# Changing a minibinder against ribosomal protein uL22

The target is large ribosomal subunit protein uL22 from Verrucomicrobiae.

Target sequence: MEVQAVTKNVRIAPRKAREVMRQISGLPVEEAQALLQYIPRKAARLIFKTLKSAVANAEDQARVGNLNLNTAKLRVSRAEIGAGIAIKRMRTRARGAASVIKKRTSHISIVVSDDANSSREPQSKSKSTSKSKSAAKAKAKAKA

Starting binder: DPEAFAAILNEEDKDYMMHRMLREHRRLRREARRQGGMSIAEMKRKLEDFWLPLRPEVEPRMARRRHHHQ

This is the structural model for those sequences.
């Protein structure tokens, strides 16, 4: 089971967000949440919120599918920062000279996975044999 | 309360504490590999034990910058 959460156009420079994101990539979700609480940066707060949303989404999908999800087995399988929209701001302070400041934004993308459960797709074994034959023919005939 | 403490820090002090906490976390992960693993509860406890004495190091620096100037 893989579940994604994305938060777009957060007011954090991508460089600063990547520095924090690197530290949590591949960690168990509980460890990542604990580490983020001790990082005194806006990026850590926003990443924590997105991670919490990804966990909530996983719980919701498990509820809809009547699956038992163990949150302790979730890991951060992907943690990516994308460049968002740059916002221009004018800064006119006591010096009287106007300057333009670009404020960068980021997209926070977090994927959590319960990869320890390899038996979650036992029916896929028989599906994969028949699917490879059908996919070859369907490619030639697909008219969308 | 890490969030409340973070709110009173300057950007320089925030950067200092971030690098210290990240470095310690990296050390704990290395230790976990050598020992064949570490529970999440133990990891949380060791991070907190490192963070607590870091607070007074920053607080005296802030007080010294503000007290009894000429």

Every structure and binding outcome here is a computational prediction, and none comes from an experiment.

## P2L+K14T+L22S

In the starting binder, Pro2 rests on the target's Tyr38, Lys14 on its Pro40, and Leu22 on its Gln23, Leu35 and Ile39. Judged against the start, this variant's predicted hold is far looser, and no reliable bound structure emerges. Putting a small, polar serine against two greasy side chains is a plausible cause, but the other changes may contribute.

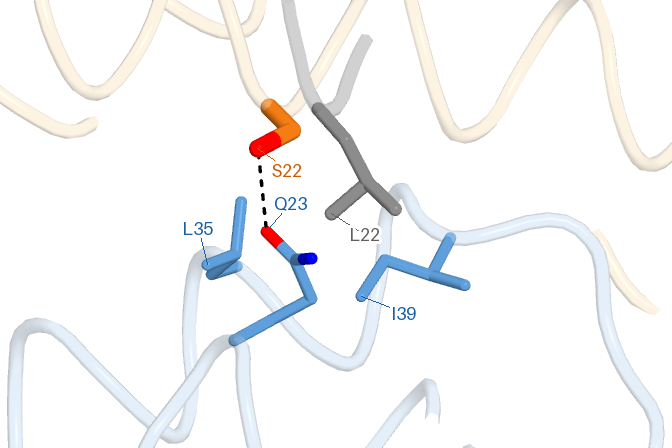
L22S beside target Gln23, Leu35 and Ile39, with the old side chain gray, the new one orange and target residues blue. Here and below, any dashes link polar atoms that lie close in one sampled model; the description keeps to bonds found in a majority of the models.

## L22F+I40V+K44R

Binder Leu22 changes along with Ile40 and Lys44, which lie against target Glu30 and Ala34, respectively. The predicted association is about on par with the start, which remains the current lead. Phe22 reaches target Glu19 and Val20 but gives up Leu35, Val40 meets Glu30 and Glu31, and Arg44 stays on Ala34. Each change preserves the side chain's general character, which may explain the tolerance.

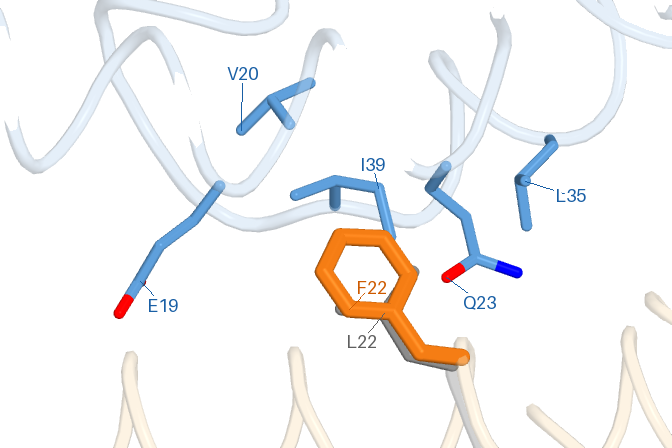
L22F with target Glu19, Val20, Gln23, Leu35 and Ile39.

## A6F+L22F+W51Y

Besides Leu22, this variant replaces Ala6 in the binder's first helix, which touches target Pro40, and Trp51 in its third, which lies on target Tyr38. The changes seem to help predicted binding, and the variant becomes the current lead.

Phe6 spans target Tyr38, Ile39 and Pro40, while binder Pro2 leaves Tyr38. Phe22 adds Val20 to leucine's three partners, and Tyr51 stays on Tyr38. Fuller coverage of this nonpolar surface probably helps, though no single change can take the credit.

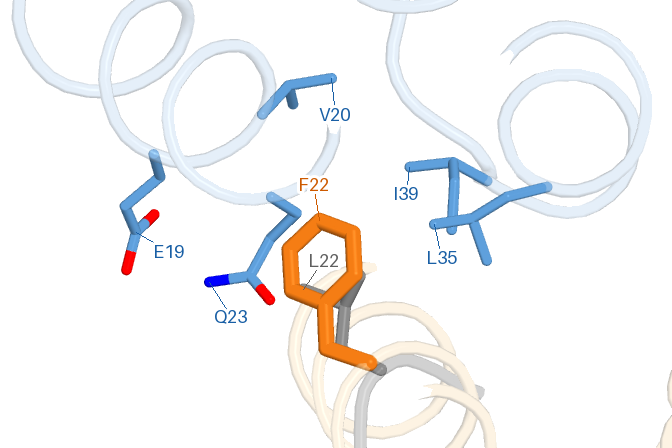
L22F amid target Glu19, Val20, Gln23, Leu35 and Ile39.

## Y51N

The binder's Tyr51 sets its ring against target Tyr38. Replacing it with asparagine makes for a worse predicted binder, so the tyrosine stays. Asn51 still reaches Tyr38, but a short polar amide probably covers the ring less well. Binder Met21 and Leu47 also lose touch with target Ile39 and Ala34, respectively.

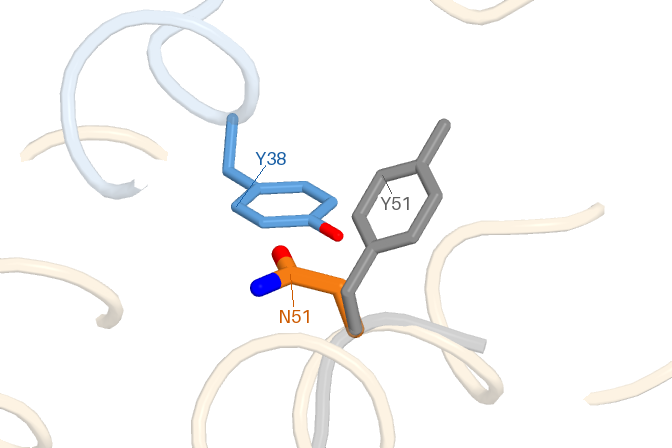
Y51N next to target Tyr38.

## E11K+M21R+E48S

Binder Glu11 forms a salt bridge with target Arg41, Met21 lies across Tyr38 and Ile39, and Glu48 grazes Tyr38. The prediction is a much worse binder, with no dependable placement on the target, and the variant is dropped. Lys11 would face a like charge and Arg21 would bring charge onto a nonpolar patch, so either could be responsible.

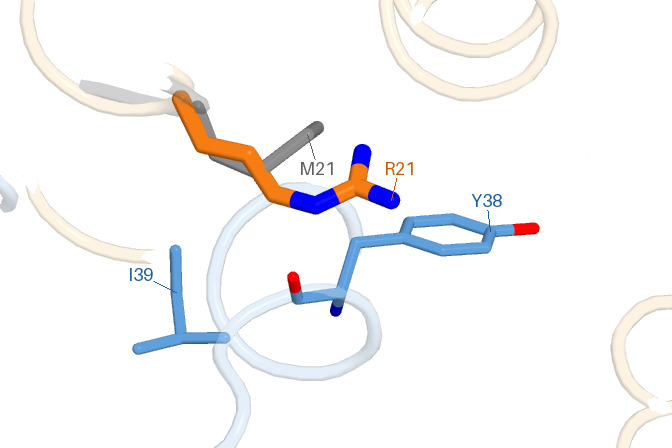
M21R with target Tyr38 and Ile39.

## L47A

Leu47, in the binder's third helix, nestles among target Ala34, Leu35 and Tyr38. With alanine there, the predicted hold is far looser than the current lead's, and no convincing complex forms. Alanine suits helices well, so the likely problem is the loss of leucine's hydrophobic bulk. Leu47 is kept.

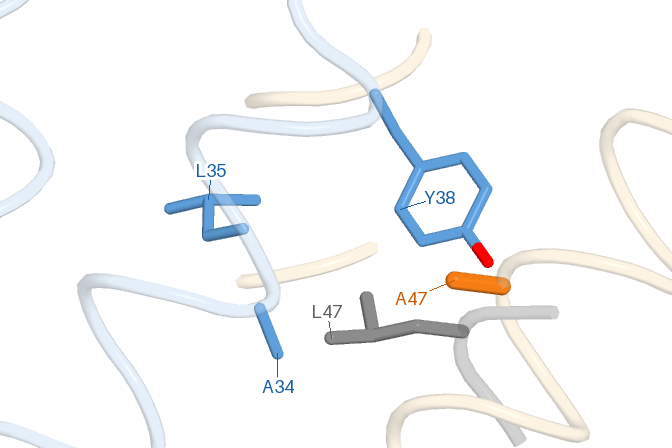
L47A with target Ala34, Leu35 and Tyr38.

## E3N+M17Q+E48P

Binder Glu3 and Glu48 only brush target Arg45 and Tyr38, respectively, while Met17 rests on Pro40. The predicted association is strongly disfavored, and the current lead stands. With no trustworthy bound structure, the cause is uncertain. Proline may disrupt the third helix, and glutamine is a more polar partner for Pro40.

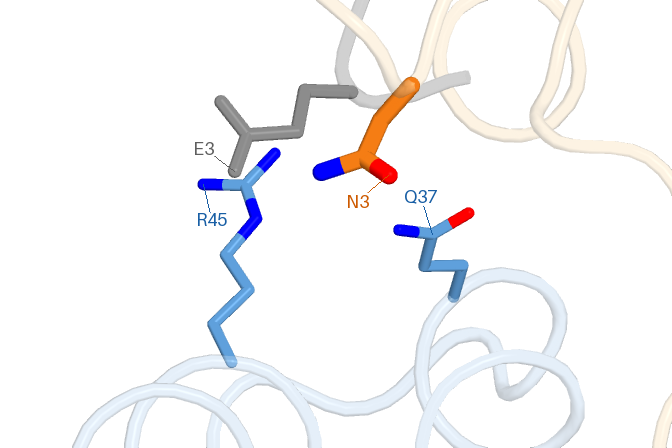
E3N with target Gln37 and Arg45.

## P56E

Pro56 sits in the binder's third helix and has no lasting contact with the target. The change to glutamate seems to help predicted binding, and this variant becomes the current lead. Glu56 makes no lasting contact either, so the interface does not explain the gain. Restoring the backbone hydrogen-bond donor that proline lacks may steady the helix.

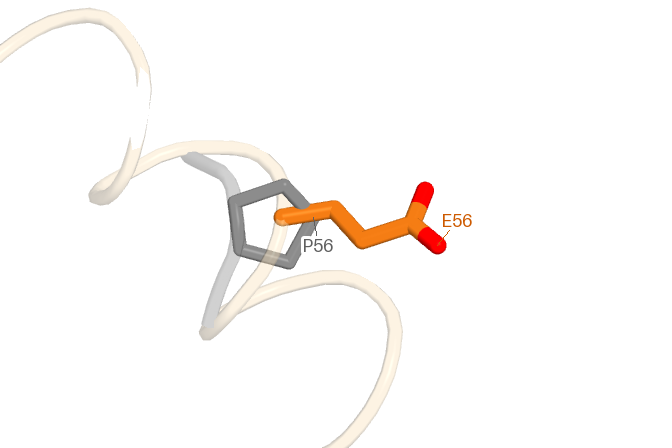
P56E, with no target residue near enough to be drawn.

## L47G

Glycine removes the side chain that binder Leu47 places against target Ala34, Leu35 and Tyr38. This makes for a worse predicted binder and is not kept. Gly47 scarcely reaches Tyr38, and binder Phe22 trades Leu35 for Glu19. Lost hydrophobic packing fits both this result and L47A, although the contacts do not explain why glycine's penalty is milder.

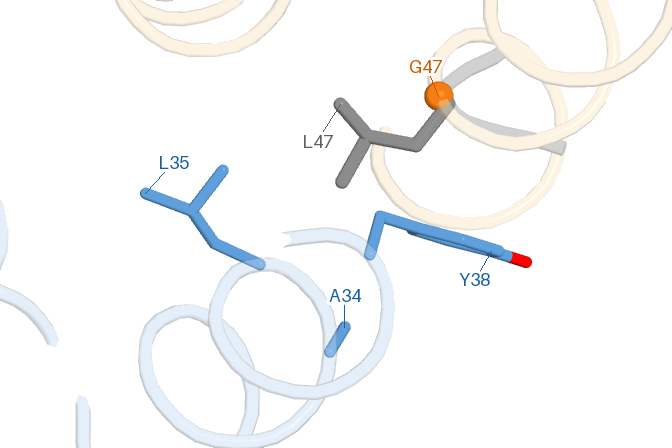
L47G beside target Ala34, Leu35 and Tyr38.

## K14E+H25W+Y51I

Binder Lys14 rests on target Pro40 and Tyr51 on Tyr38, while His25 lies against Leu27 and Leu35 and hydrogen-bonds to Glu31. The variant is predicted to bind far worse and is set aside.

Glu14 gains a salt bridge to target Lys16, Trp25 keeps the Glu31 bond but leaves Leu27, and Ile51 stays on Tyr38. However, binder Phe6 loses Tyr38 and Ile39, and Glu11 loses Arg41. The new charge pair apparently cannot offset the disturbed contacts.

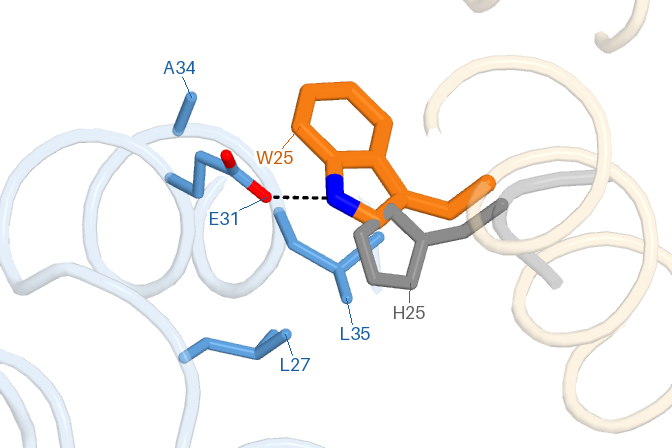
H25W with target Leu27, Glu31, Ala34 and Leu35.

## E11Y+H25L+E48L

These changes replace the binder's Glu11, paired with target Arg41, His25, bonded to Glu31, and Glu48, at the edge of Tyr38. The predicted hold is far looser, so the current lead is unchanged. Leu25 keeps target Leu27 and Leu35, and Leu48 settles on Tyr38, but Tyr11 finds no steady partner. Losing both a salt bridge and a hydrogen bond probably outweighs the added packing.

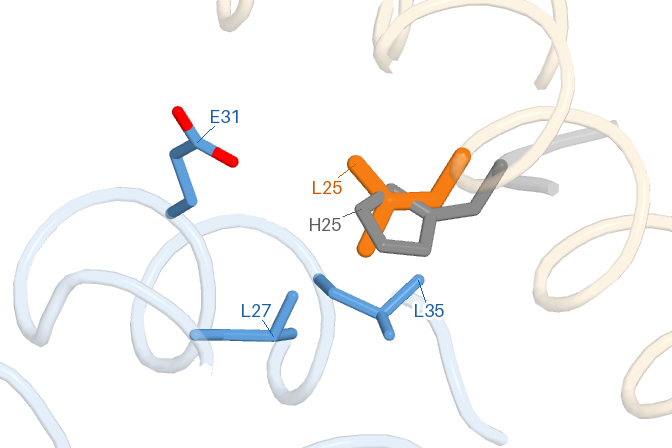
H25L with target Leu27, Glu31 and Leu35.

## F22M

Binder Phe22, in the second helix, covers target Val20, Gln23, Leu35 and Ile39. With methionine, the predicted association is roughly on par with the current lead, which keeps its phenylalanine. Met22 retains Val20 and Gln23 but loses the other two. A hydrogen bond to Gln23 involving the backbone, plus another from binder His25, may compensate. An aromatic ring appears optional here.

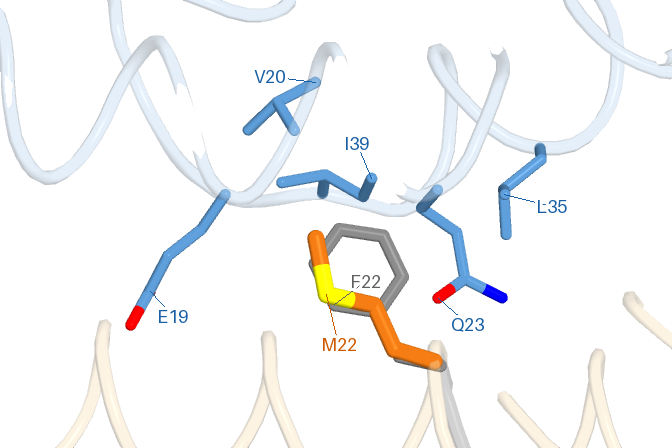
F22M with target Glu19, Val20, Gln23, Leu35 and Ile39.

## K14Q+F22Y+H25M

All three sites are in the binder's second helix: Lys14 on target Pro40, Phe22 on the patch around Leu35, and His25 bonded to Glu31. The changes seem to hurt predicted binding badly and are discarded.

Gln14 only skims target Arg41, Tyr22 leaves Val20 and Leu35, and Met25 shifts toward Tyr38 and Ile39 without the Glu31 bond. Binder Leu9 and Met17 lose Pro40, and Glu11 loses Arg41, suggesting that the binder sits differently as a whole.

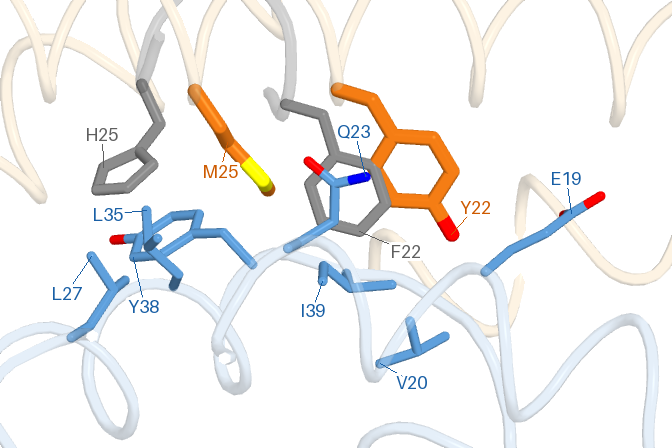
F22Y+H25M with target Glu19, Val20, Gln23, Leu27, Leu35, Tyr38 and Ile39.

## Y51G

Glycine strips away the ring that binder Tyr51 lays on target Tyr38. That makes for a worse predicted binder, so Tyr51 remains. Gly51 hardly reaches Tyr38, and binder Leu47 loses it too, although Glu48 moves in. Together with Y51N, this suggests that Tyr38 is best covered by a broad side chain from position 51.

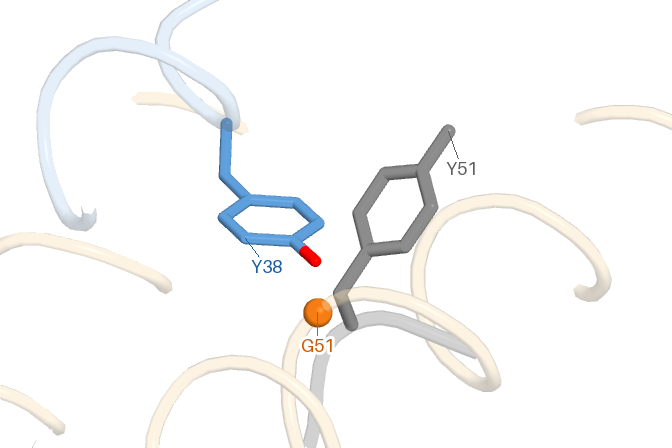
Y51G next to target Tyr38.

## I40Y+M43F+L47K

Along the binder's third helix, Ile40 touches target Glu30 and Glu31, Met43 touches Glu31, and Leu47 meets Ala34, Leu35 and Tyr38. The prediction is a far worse binder, and the current lead stays.

All three replacements keep those partners, and Tyr40 adds a hydrogen bond to the Glu30 backbone. Yet Lys47 puts a charge in a hydrophobic site, and binder His25 loses its Glu31 bond. Keeping the same neighbors may count for little when the chemistry is mismatched.

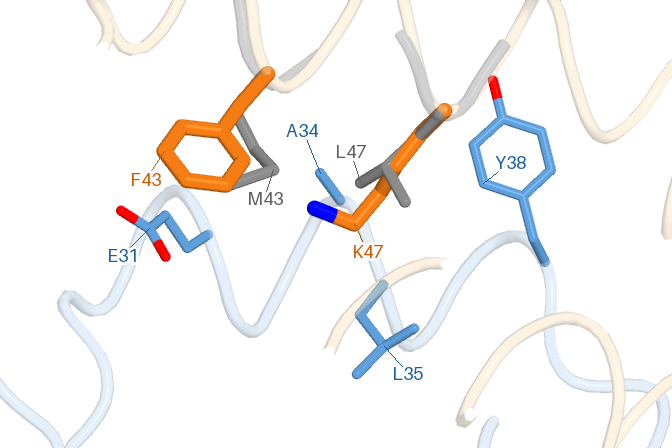
M43F+L47K with target Glu31, Ala34, Leu35 and Tyr38.

## E48Q

Binder Glu48 makes only glancing contact with target Tyr38. With glutamine, the predicted hold is about as firm as before, and the change is not adopted. Gln48 is equally peripheral, so the charge here seems to matter little.

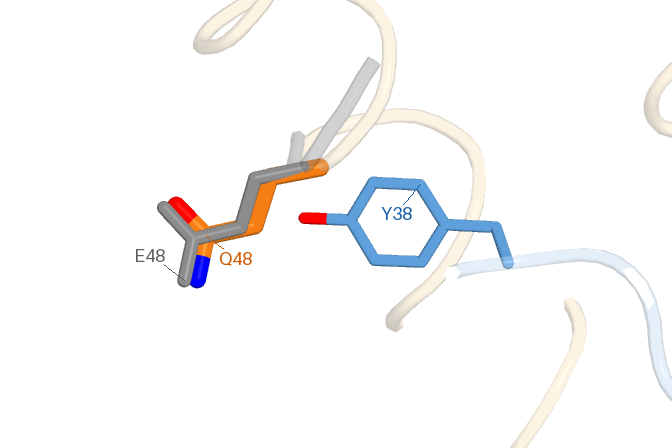
E48Q beside target Tyr38.

## F6N+F22W+M43E

Binder Phe6 spans target Tyr38, Ile39 and Pro40, Phe22 covers Val20, Gln23, Leu35 and Ile39, and Met43 rests on Glu31. The predicted association is heavily disfavored relative to the current lead, which is retained. Asn6 keeps only Pro40, Trp22 keeps only Gln23, and Glu43 brings a negative charge close to Glu31. Lost packing and repulsion could both contribute.

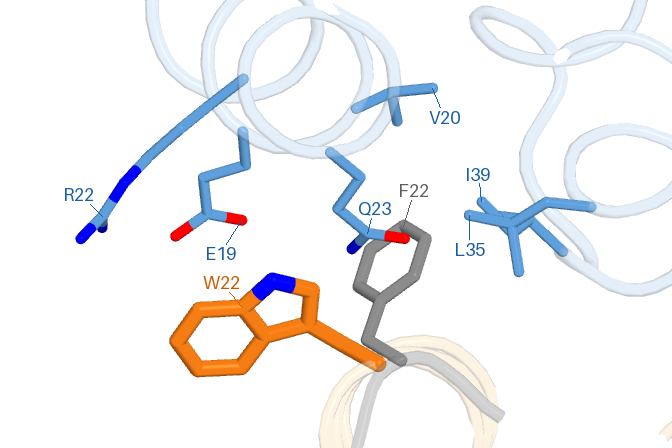
F22W with target Glu19, Val20, Arg22, Gln23, Leu35 and Ile39.

## R29Q

Binder Arg29 lies against target Leu27 and forms a salt bridge with Glu31. The change seems to do little to predicted binding, so arginine stays. Gln29 barely reaches either residue, while binder Glu48 settles onto Tyr38. This salt bridge appears dispensable, perhaps because His25 also bonds to Glu31.

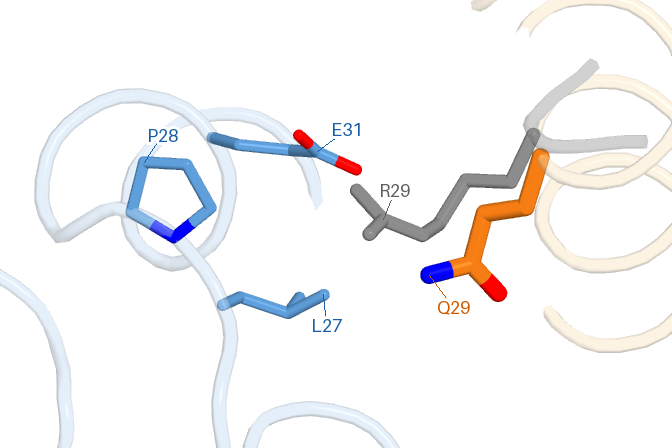
R29Q with target Leu27, Pro28 and Glu31.

## The final design and what the target favors

The best design carries A6F+L22F+W51Y+P56E. It is predicted to bind far better than the start, with a confidently modelled interface.

Final binder: DPEAFFAILNEEDKDYMMHRMFREHRRLRREARRQGGMSIAEMKRKLEDFYLPLREEVEPRMARRRHHHQ

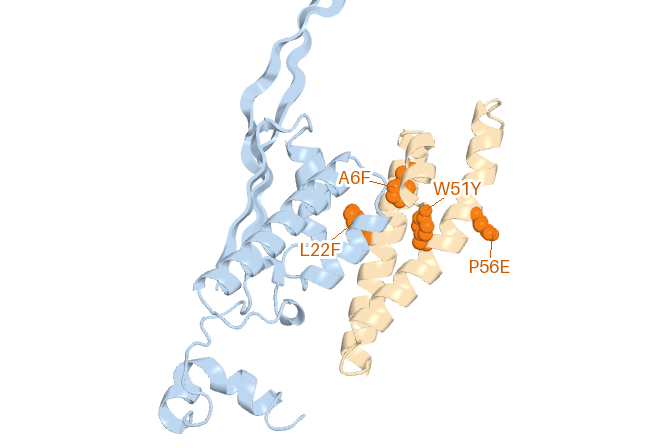
The final complex, with the target pale blue, the binder pale orange and side chains that differ from the start as orange spheres.

The predictions favor broad hydrophobic coverage of target Leu35, Tyr38, Ile39 and Pro40. Single changes give the clearest evidence: binder position 47 favors leucine over alanine or glycine, and position 51 favors tyrosine over asparagine or glycine. Position 22 accepts phenylalanine or methionine. Phe6, Met17 and Met21 extend the nonpolar face, although their support comes only from combined changes.

Around that face, the predictions appear to favor binder Glu11 opposite target Arg41 and a hydrogen-bond donor such as His25 opposite Glu31, again only on evidence from combined changes. Binder positions 29 and 48 tolerate glutamine, and position 56, away from the target, favors glutamate over proline.

The predictions argue against shrinking binder positions 47 and 51. More tentatively, they discourage charges in the hydrophobic face, proline within the third helix, and like charges facing target Arg41 or Glu31.